Mutating a nanobody against a SpoIIAA-like protein

The target is the SpoIIAA-like protein from Flexibacter flexilis DSM 6793: MSQFKVSYDQEHFFIRAETVGFLSHEMYAEGWAQVVQLFEKHPACHRLLIVVIDGKIIPTENQHVFVDDFLPKIQTVMHGRTLKYARVIHGDLFNKISTQNLYKQIQDRLPNVTLKDFDAEENAIEWLDQL

The starting nanobody, numbered sequentially along its chain: QVKLEESGGGLVQAGGSLRLSCAASGSASGIASNGWFRQAPGKEREFVADIIIPKGRIYYADSVKGRFTIYRDNYKNTVYLQMNSLKPEDTAVYYCNAYDRSSDESYWGQGTQVTVSS

Computed backbone of the complex, before any changes:
């Protein structure tokens, strides 16, 4: 079963995206479009949590659409703030390799991002709550 | 429905101070956060400050840190932005924002002009 679910956490004021399994190009692009839409709806929000469950390879096409299409849109909705980006990644070897490739591309394209990986969602949420 | 009204803008000399107010009316009891944004001519809107209710967590843009203070009067449903040591580059229209938890919607004020002369 493949999923890309996006929601806004009203208690801790961050956007949460959860992915399960392999994501088709359409599902991946649609999910990130929803993330952008939530940032637009919550203009004071600059915090994002990604939780990957049973993660599979992120194809090069998906990596390119994220970097070329969605990173610029995310930068715009930050309104000059630094994005606080937490990740909790549970996936196979190829998922971990492709998320590491994305990590580098995020750092290269978004100079105003603080990205951190966690083993547990609890620790990620605690970190997102800090200044 | 939440309605926001900014006030307190105006013309001030560099080094001066202003206090902006943003009063919330309507069904305002569910407001969970307030923020201030600003937009200078020819520039994109930028974040200034926010405050999370009721925890009181506050975040400032680096450009205003130490000069501006955001605070809230919960009885009046009003958020304030005290702006000290104003600079010409602070000239902008300032917009109040509120997030209402019960409606899961964000609301914007109409904006108030702040002009800082040298």

All structures and outcomes here are computed rather than measured, and may not reflect real binding.

Trial 1. Here's the takeaway for Y99G+R101G: predicted binding deteriorates sharply. In the starting binder's CDR3, Y99 lies against target Y8, F13 and H42 and hydrogen-bonds to Q10, which R101 also holds through backbone hydrogen bonds. With two glycines, no reliable complex emerges. Stripping these side chains probably removes packing surface and loosens the loop.

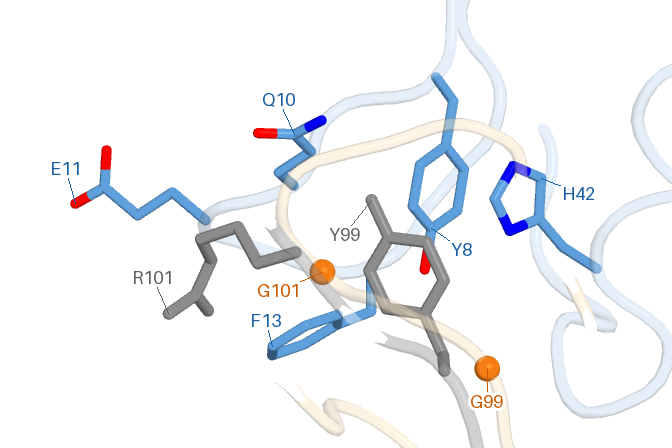
Y99G+R101G near target Y8, Q10, F13 and H42, with old side chains gray, new ones orange and target residues blue. The close-ups each come from a single predicted structure, whose polar contacts are dashed; a bond that most other predictions lack is treated as absent in the text.

Trial 2. In the modelled complex, R57N+Y59F is an affinity-enhancing change. In CDR2, R57 touches target D129 and L131 and hydrogen-bonds to the D129 backbone, but sits close to the target's positively charged R47. N57 makes no lasting contact, while the ring at binder position 59 trades target H46 and R81 for R47 and L131. Relief of charge repulsion and better nonpolar packing could both contribute. This becomes the best design so far.

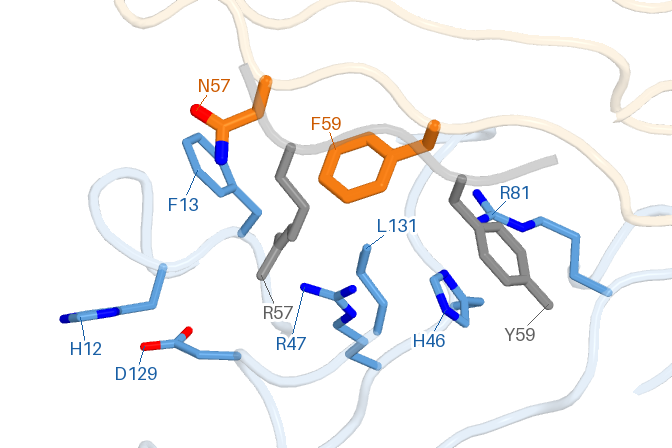
R57N+Y59F beside target H46, R47, R81, D129 and L131.

Trial 3. The predicted binding call for F59Y+D104Y is a large loss. Binder F59 rests on target R47 and L131, and D104 in CDR3 forms a salt bridge with target K41; the variant cannot be placed with confidence. Since the starting design accommodates Y59, I suspect the lost charge pair, though neither mutation is tested alone.

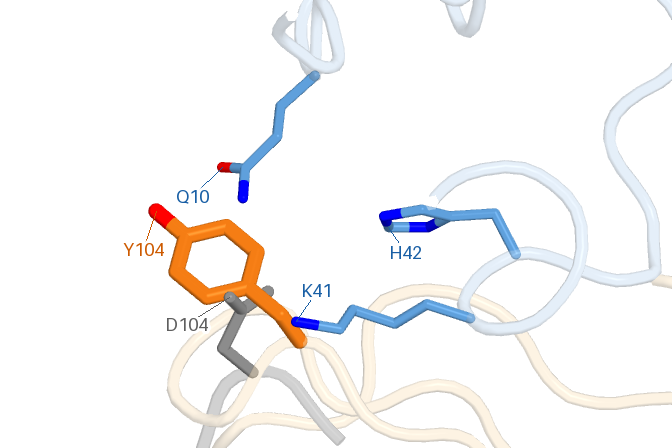
D104Y, overlaid on the earlier pose, near target Q10, K41 and H42.

Trial 4. For D50H+F59I+Y99E, expected binding deteriorates badly. Binder H50 settles on target A44, which D50 only grazes, but I59 scarcely reaches R47 and L131, where the phenylalanine packs. E99 keeps contact with target H42 and swaps the hydrogen bond to Q10 for one to H42, while binder R101 stops packing on Q10. The new contacts apparently cannot make up for those given away.

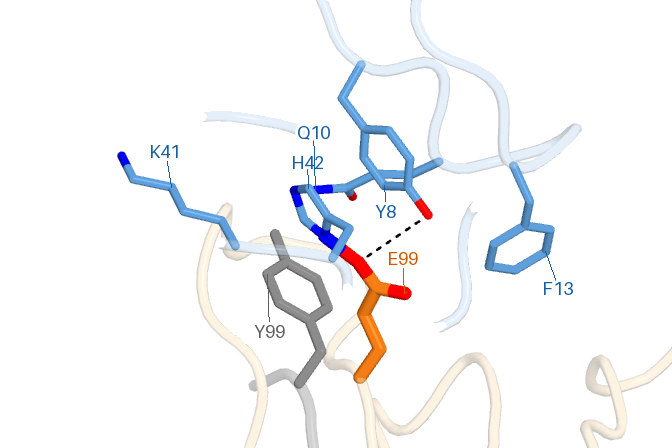
Y99E among target Y8, Q10, F13, K41 and H42.

Trial 5. K55H+S106F is predicted to be a strongly affinity-reducing change. K55 in CDR2 hydrogen-bonds to the backbone of target E11, while S106 in CDR3 does the same with K41 and sits against P43. No dependable pose remains. Phenylalanine lacks serine's hydroxyl and may crowd that loop, and histidine may fall short of lysine's reach.

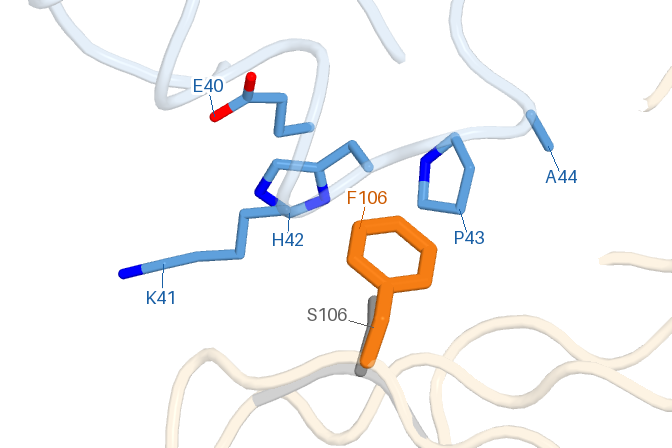
S106F, superimposed on the earlier pose, beside target K41, H42 and P43.

Trial 6. The computed binding call for S33E+I52V+K55Y is a gain. S33 in CDR1 merely brushes target A44, whereas the longer E33 packs against Y8 and H42 and hydrogen-bonds to both. Binder V52 keeps isoleucine's contact with target F13, and Y55 gives up the bond to E11 without a stable replacement. Elsewhere, binder N97 and S106 gain packing on target P43 and K41, respectively, and Y99 loses its bond to Q10. The glutamate is the likeliest contributor, though it is not isolated. All three mutations carry forward.

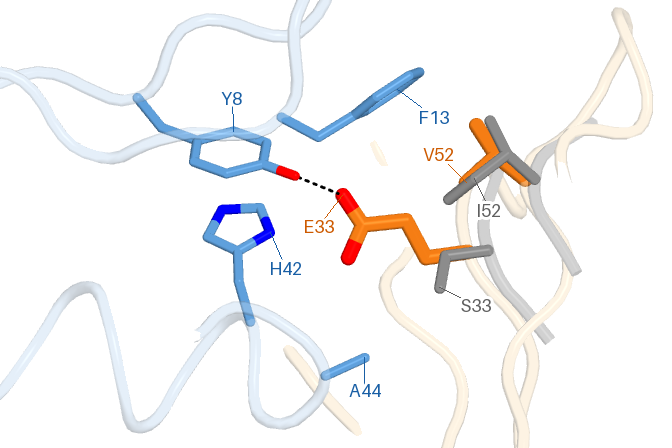
S33E+I52V with target Y8, F13, H42 and A44.

Trial 7. The takeaway for E33W+N57Y+S106H is that predicted binding falls steeply. In the best design so far, E33 bonds to target Y8 and H42, N57 now touches F13, and S106 leans on K41. With rings at all three binder positions, the pose is uncertain. Tryptophan cannot reproduce the carboxylate's hydrogen bonding, but crowding at any of these sites could also matter.

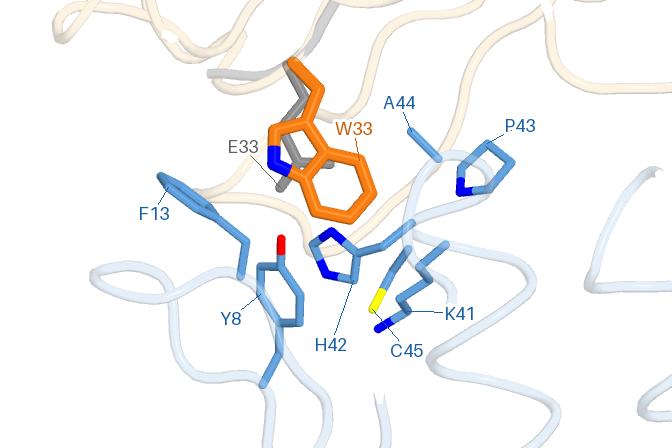
E33W, laid onto the earlier pose, near target Y8, F13 and H42.

Trial 8. N97F+S106D is expected to reduce affinity substantially. Binder N97 and S106, both in CDR3, lie against target P43 and K41, respectively, and the variant yields no convincing complex. Aspartate beside a lysine looks attractive on paper, but either the geometry does not suit it or the bulkier F97 outweighs any benefit.

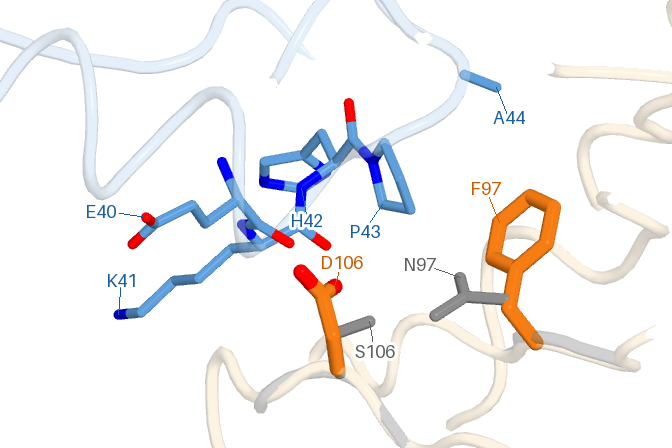
N97F+S106D, placed on the earlier pose, beside target K41, H42 and P43.

Trial 9. For D50L, the predicted call is a large loss of binding. D50 in CDR2 packs on target A44; leucine keeps that contact and also reaches F13. Binder A32 gains a backbone hydrogen bond to target Q10, but V52 comes off F13. Leucine may be displacing its neighbor, although the contacts do not really explain so large a drop.

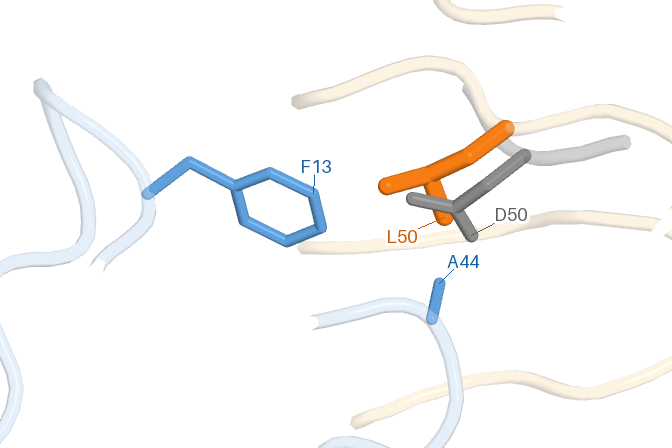
D50L next to target F13 and A44.

Trial 10. With Y99L+R101K, modelled binding deteriorates markedly. Binder Y99 packs on target H42 and R101 hydrogen-bonds to Q10, and the variant finds no trustworthy position. Leucine stays hydrophobic and lysine stays positive, so the flat ring, the guanidinium group or both may supply something those general properties do not.

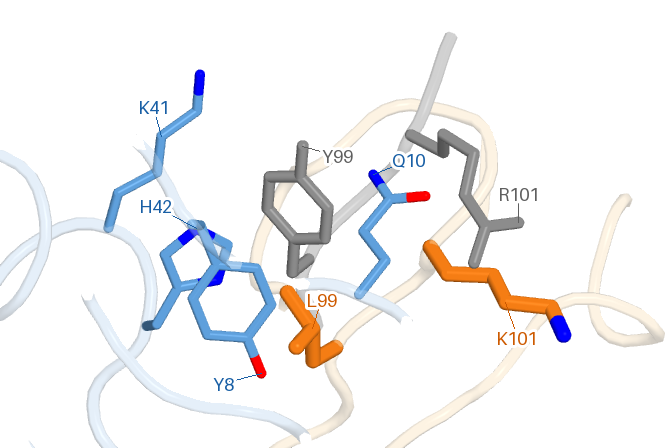
Y99L+R101K near target Y8, Q10, K41 and H42.

Trial 11. Y99T is computed to be a heavily affinity-reducing change. The binder loses the ring that lies on target H42, and its placement becomes unreliable. This single mutation shows that the tyrosine matters in its own right. Threonine has a hydroxyl too, but is presumably too short to fill the same space.

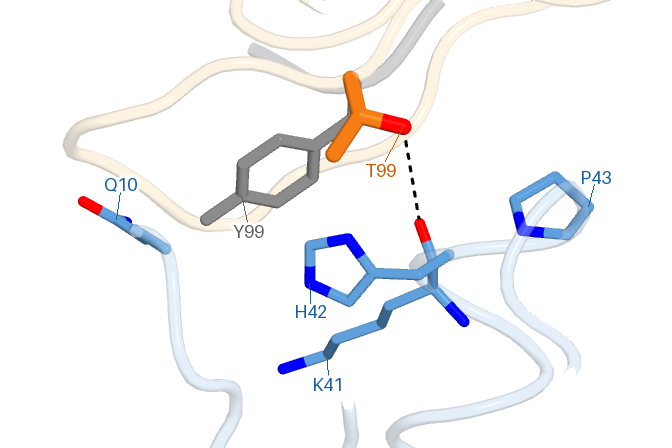
Y99T with target Q10, K41, H42 and P43.

Trial 12. The expected binding call for I58T+S106D is a severe loss. I58 in CDR2 has no persistent target contact, whereas S106 touches target K41, and no clear pose survives their replacement. A second drop involving D106 casts suspicion on the aspartate, though T58 could be disturbing the binder's own structure.

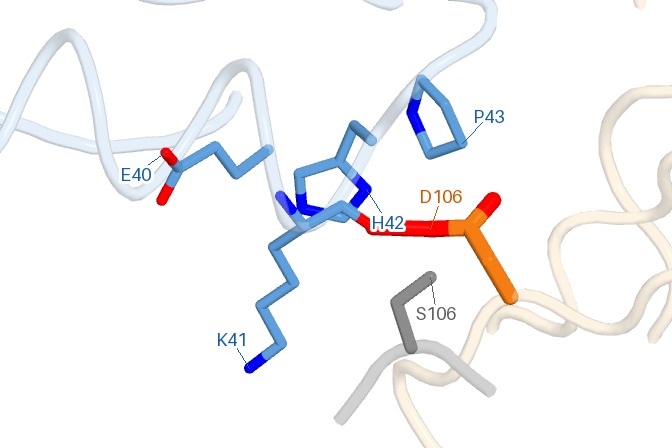
S106D beside target E40, K41, H42 and P43.

Trial 13. Here's the takeaway for Y99G: predicted binding weakens greatly. Nothing is left of the binder side chain that packs on target H42, and the complex is poorly defined. Glycine here is damaging even with R101 intact, which again suggests a need for the ring.

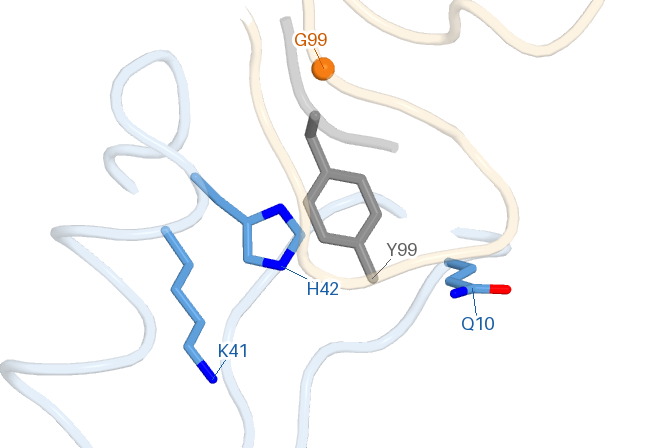
Y99G near target Q10, K41 and H42.

Trial 14. F59V+Y99I+S106L is a strongly affinity-reducing change in the prediction. These binder positions contact target L131, H42 and K41, respectively, and with branched aliphatic side chains at all three there is no credible pose. Losing Y99 might be enough by itself, so this says little about the other two.

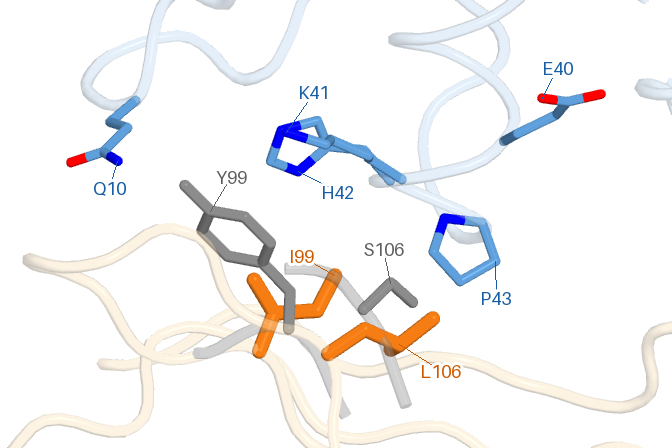
Y99I+S106L near target Q10, K41, H42 and P43.

Trial 15. The predicted binding call for N57W is a gain. Binder N57 touches target F13, whereas tryptophan spreads across R47, D129 and L131. The indole plausibly covers the patch that the original arginine reached, without bringing a positive charge near R47. The pose also shifts: binder A32, E33 and P54 move onto target F13, while E33 loses its bond to H42, F47 leaves A44 and N97 leaves P43. The mutation is kept.

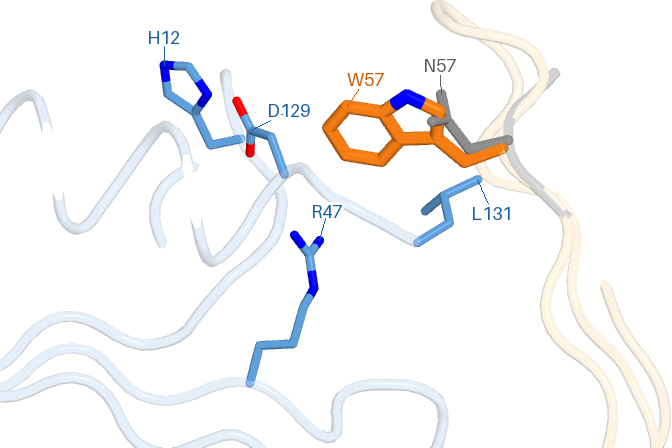
N57W beside target R47, D129 and L131, with the old binder laid onto the new pose.

The best design overall carries S33E+I52V+K55Y+R57W+Y59F, has a confidently modelled interface, and is predicted to bind far better than the starting nanobody: QVKLEESGGGLVQAGGSLRLSCAASGSASGIAENGWFRQAPGKEREFVADIVIPYGWIFYADSVKGRFTIYRDNYKNTVYLQMNSLKPEDTAVYYCNAYDRSSDESYWGQGTQVTVSS

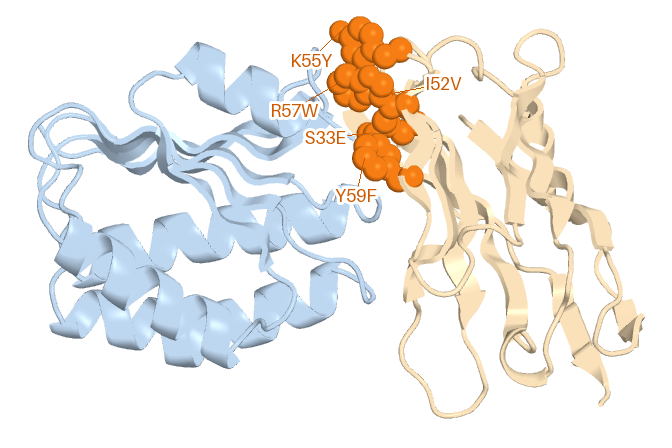
The whole final complex, with the target pale blue, the binder pale orange and side chains that differ from the start as orange spheres.

For this target, the predictions favor leaving the binder's CDR3 intact. Y99 has the firmest support, packing on target Y8 and H42 and bonding to Q10 in the final complex. R101 against target Q10, the acidic D104 against K41 and the small, polar S106 at the K41 backbone also look worth keeping, though they are only mutated in combinations.

In CDR1 and CDR2, the predictions favor an uncharged tryptophan at 57 over target R47, D129 and L131, with F59 alongside on H46 and L131. Binder E33 reaches target Y8 with a hydrogen bond and joins A32, V52, P54 and Y55 around target F13. The unchanged framework completes the interface, with F37 and W108 on target P43 and R45 and F47 bonding to H79.

The mutations to avoid, by these predictions, are those that remove the ring at binder position 99 or put leucine in place of D50. More tentatively, they also argue against a positive charge near target R47, breaking the salt bridge to target K41, and a bulky or acidic side chain at binder position 106.